The binder covers an aromatic-rich surface of strands, loops and short helical stretches on a ricin B lectin domain-containing protein from Yersinia. It is a nanobody, numbered here sequentially rather than by an antibody scheme. All structures and outcomes are computer predictions, with binding judged by a model's score for the interface.

Target sequence: MYKEFNKFSTTKLIAFISIAVLTNQTFAANNIYDSIYNVSHGALIYSHNNGANQYLWADYAHNLAGKWEPNANWKIIYNQDGTVSFANKKSGLCIEHYGTGYQIVENKCTKNHAKQRFNFELVDTGATLIKFSHNEECIYMHSGNFYYSIYSDVCDKKRKIFTGLSSPL

Starting nanobody, the initial lead: EVQLVESGGGLVQPGGSLRLSCTASGMINNFPYAGWYRQAPGNQRELAATISLSGITKYADSVKGRFTISRDKNTVYLQMNSLKPEDTAVYYCHLLVPRRYGTTVDYWGQGTQVTVSS

How does a mutant with N29G in CDR1 and L96A+P98L in CDR3 compare with the start?

Result: It ranks far worse. In the current lead, N29 makes a backbone hydrogen bond to target Q54, L96 rests on target Y147, and P98 lies against target Y55 and W57. The mutant has no reliable pose, so new contacts cannot be read and no single swap can be blamed.

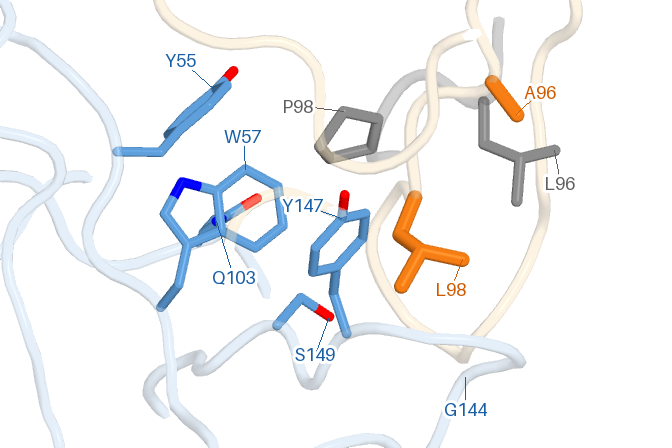
P98L and L96A near target Y55, W57 and Y147, with old side chains gray, new ones orange and target residues blue. Each close-up shows one of several predicted models, with close polar atoms joined by dashes; the description keeps to bonds found in a majority of the models.

What happens with I28M+P32I in CDR1 and P98I in CDR3?

Result: The combination is predicted to be severely damaging. Originally I28 touches target Y55, P32 meets target W57 and Y147, and P98 also contacts W57. The mutant cannot be placed confidently. Prolines restrain loops and stack well on aromatic rings, so losing both may matter.

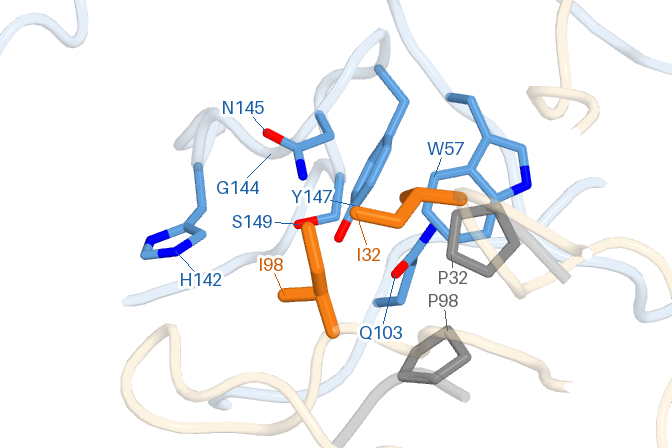
P98I and P32I, laid onto the earlier pose, near target W57 and Y147.

What does G102L alone do in CDR3?

Result: The mutant is expected to be a much weaker binder. The backbone of binder G102 hydrogen-bonds to target S149, and with leucine no dependable pose emerges. The loop probably needs glycine's small size or backbone freedom here.

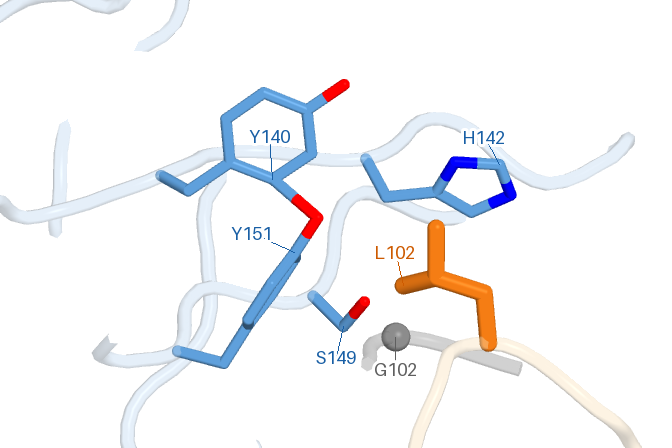
G102L beside target Y140, H142, S149 and Y151.

How does S54H in CDR2 fare together with R100S+G102S in CDR3?

Result: It is far inferior by the score, and its placement is uncertain. Binder S54 normally hydrogen-bonds to target D59 and W68, while R100 bonds to the backbone of target T100 and lies along target G101 and Y102. Serine cannot match arginine's reach, and the glycine is again replaced, leaving several possible causes.

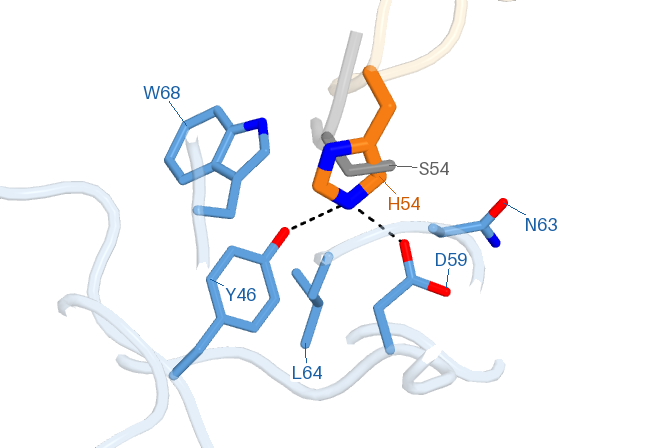
S54H among target Y46, D59, N63, L64 and W68.

What about I28T+L53F+R100S, a swap in each CDR?

Result: These are predicted to be strongly deleterious, with no trustworthy pose. In the current lead, L53 sits against target H48 and W57, its backbone bonded to H48. Phenylalanine might crowd that spot, but the swaps at I28 and R100 also alter contacting side chains.

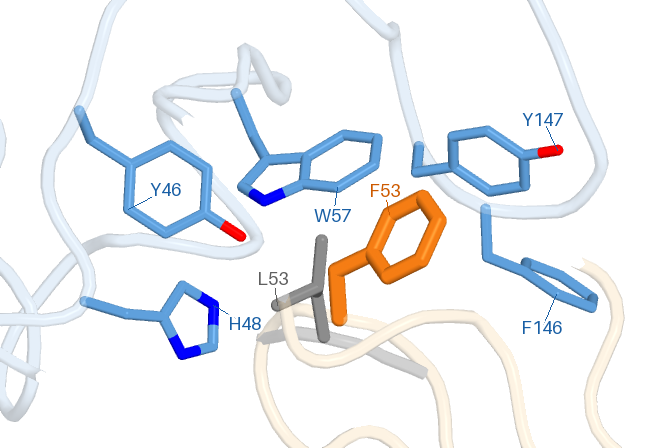
L53F, laid onto the earlier pose, near target H48, W57 and Y147.

What is the effect of S54A by itself?

Result: It is predicted to be neutral, and the start remains the lead. Alanine keeps the backbone hydrogen bond to target W68 but loses the bond to target D59. Binder I28 and N29 also lose contacts with target Y55 and Q54. The serine hydroxyl appears dispensable.

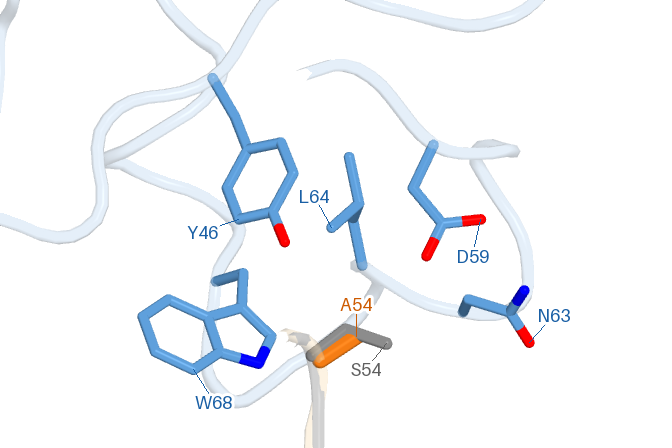
S54A beside target D59 and W68.

How does N30G in CDR1 rank?

Result: It ranks better and becomes the current lead. N30 hydrogen-bonds to the backbone of target Y55, whereas glycine makes no lasting contact. Binder N29 takes over that bond and settles against target Q54 and Y55, although its backbone bond to Q54 and the I28 contact with Y55 are lost. Glycine may let the loop seat its neighbour more favorably.

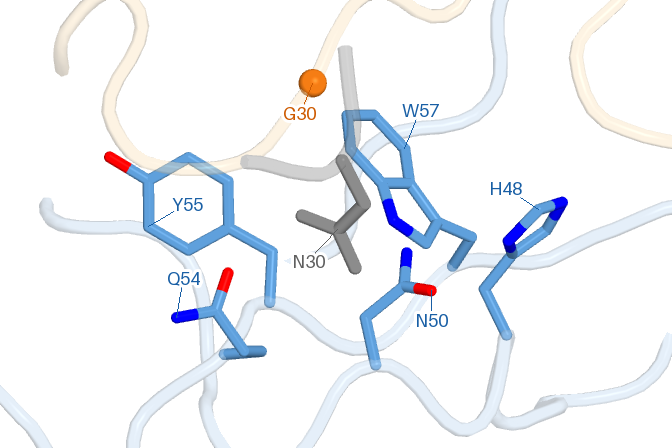
N30G near target Q54, Y55 and W57.

What follows from S54L in CDR2 with P98V+Y101K in CDR3?

Result: The set is predicted to be advantageous, and all three swaps are carried forward. L54 trades serine's hydrogen bonds for packing against target Y46, D59, N63, L64 and W68, a partly hydrophobic pocket suited to leucine. V98 keeps proline's contact with target W57 and adds target Y147 and S149. Like the tyrosine, K101 touches target Y151 and pairs backbones with target G101, but it turns simple contact with target D153 into a salt bridge. Each change could plausibly help, and none is isolated.

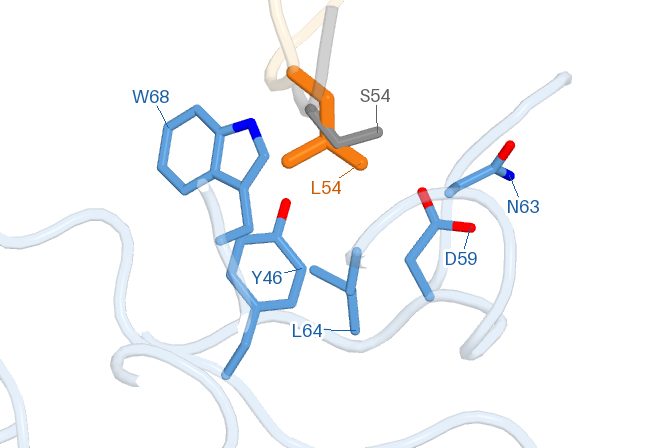
S54L among target Y46, D59, N63, L64 and W68.

How does I28V+N29L+V98N compare with this lead?

Result: It is inferior by the score. I28 contacts target Q54 and Y55, while valine only grazes Q54. L29 lies on Y55, giving up asparagine's contacts with target N50 and Q54. N98 retains target W57 and hydrogen-bonds to target Q103, but leaves target Y147 and S149. The new polar bond seemingly fails to offset the combined losses.

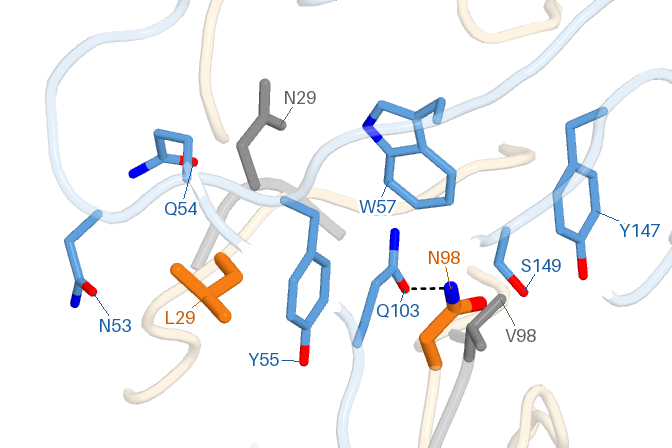
N29L and V98N near target Q54, Y55, W57, Q103 and Y147.

What if N29L is paired with L54A+K101Y?

Result: Much weaker binding is predicted. L29 again exchanges target N50 and Q54 for Y55. A54 leaves the pocket largely empty, keeping only a backbone bond to target W68. Y101 holds the backbone pairing with target G101 but cannot form a salt bridge to target D153. This fits a role for L54 and K101, without separating them from the CDR1 swap.

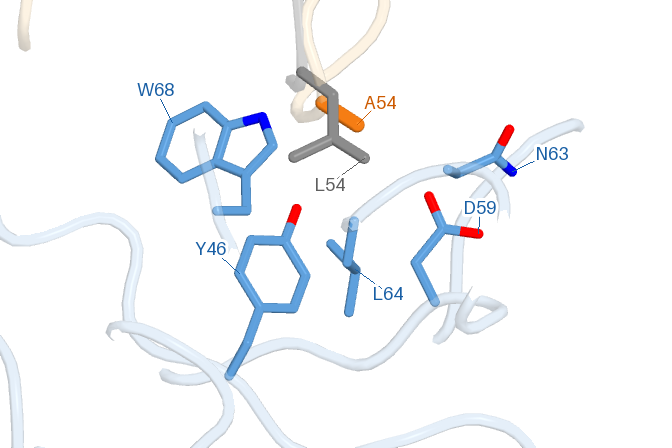
L54A among target Y46, D59, N63, L64 and W68.

What does N29P do alone?

Result: It ranks worse. Asparagine touches target N50 and makes a backbone hydrogen bond to target Q54, while proline merely brushes Q54. Proline lacks both a backbone NH and a polar side chain, which may suit this polar edge poorly.

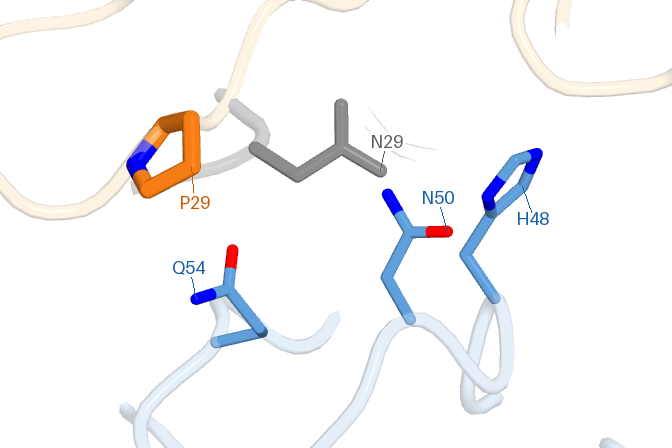
N29P near target H48, N50 and Q54.

How does L54W perform?

Result: It is predicted to be highly damaging. Leucine's fit among target Y46, L64 and W68 gives way to an unresolved pose. The likely explanation is that tryptophan is too large for the pocket.

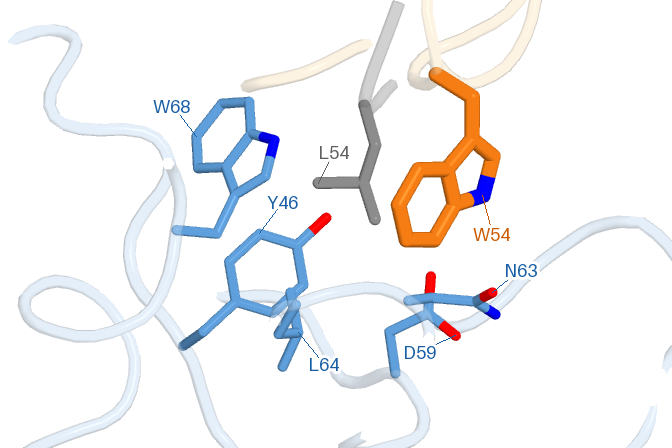
L54W among target Y46, D59, N63, L64 and W68.

Where does N29Y+K101L stand?

Result: It is expected to be a far weaker binder. Y29 contacts target Q54, Y55 and Y98 and hydrogen-bonds to Y98, but loses target N50 and the backbone bond to Q54. L101 keeps target G101 and Y151 but forfeits the salt bridge to target D153. The lost charge pair is a plausible cause, though the tyrosine may contribute despite its added contacts.

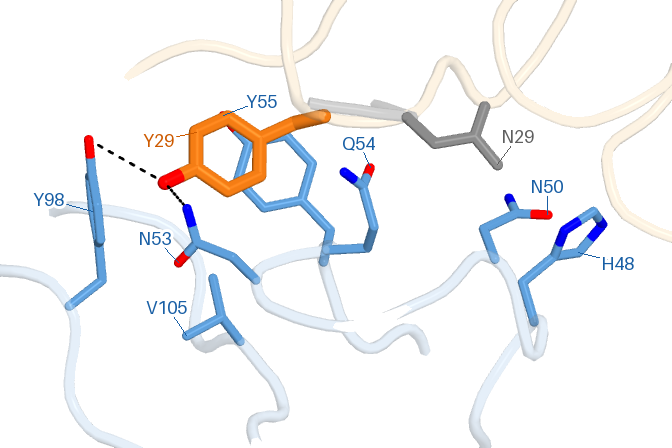
N29Y near target N50, Q54, Y55 and Y98.

What comes of Y33V in CDR1 with I56Y in CDR2?

Result: The pair is predicted to be beneficial and gives the new lead. Y33 touches target F146, whereas V33 touches target Y147. I56 has no consistent partner in the preceding lead, but the longer, polar Y56 hydrogen-bonds to the backbone of target N63. Binder I28 also gains a backbone bond to target Q54, while N29 leaves target N50. Either swap could be responsible.

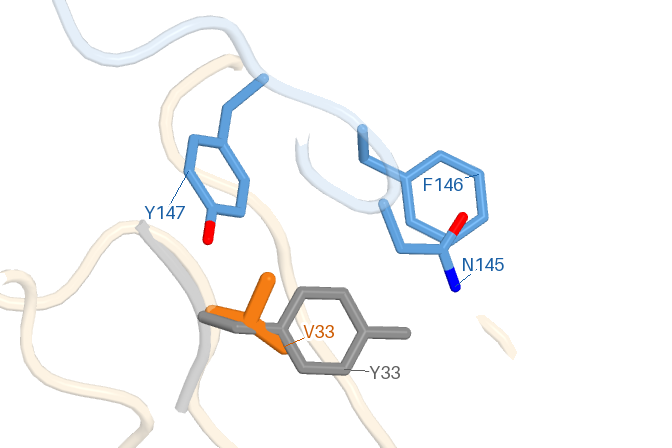
Y33V beside target N145, F146 and Y147.

How does V33Y in CDR1 fare alongside S52I+G55D in CDR2?

Result: It is superior by the score, and all three swaps are kept. The restored Y33 leaves target Y147 and only skims target F146. Position 52 goes from glancing contact with F146 to packing against it, as suits nonpolar isoleucine. Binder D55 rests on target W68, where glycine had no stable contact. Elsewhere, L53 gains Y147 and N29 bonds to the backbones of target N53 and Y55, while the I28 and L53 backbone bonds and L54's contact with target D59 disappear. The gain cannot be assigned to one swap, but valine at 33 is evidently not required.

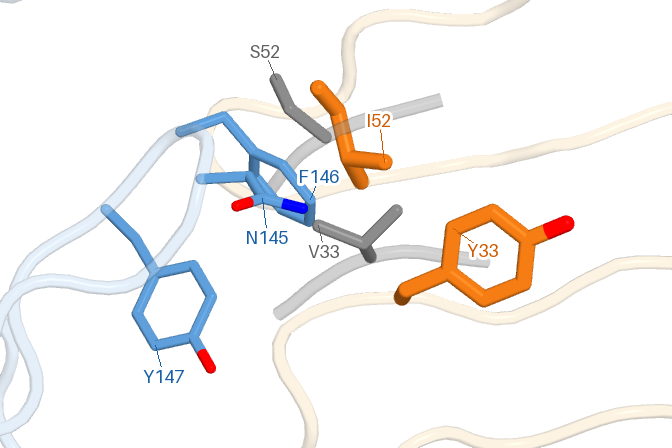
V33Y and S52I beside target N145, F146 and Y147.

This mutant is the best overall. It carries N30G+S52I+S54L+G55D+I56Y+P98V+Y101K and ranks far better than the start, with a confidently modelled interface. In that model binder Y56 is no longer a steady contact, and framework R71 hydrogen-bonds to target H48.

Final nanobody: EVQLVESGGGLVQPGGSLRLSCTASGMINGFPYAGWYRQAPGNQRELAATIILLDYTKYADSVKGRFTISRDKNTVYLQMNSLKPEDTAVYYCHLLVVRRKGTTVDYWGQGTQVTVSS

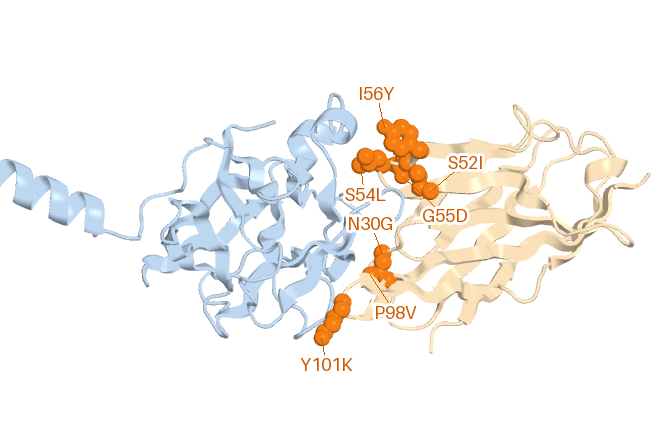
The final complex, with the target pale blue, the binder pale orange and side chains that differ from the start as orange spheres.

For this target, the predictions favor moderately sized nonpolar side chains against its aromatic rings. Binder P32, I52, L53 and V98 together cover target W57, F146 and Y147, and L54 fills the pocket lined by target Y46, L64 and W68. At the polar edges, they favor binder N29 bonding to the target backbone, a flexible G30 beside it, a long R100 along target T100 to Y102, and a positive K101 facing target D153. Several of these preferences rest on grouped swaps or unchanged contacts. The clearest things to avoid, each predicted from a single swap, are proline at binder position 29, tryptophan at 54 and leucine in place of glycine at 102.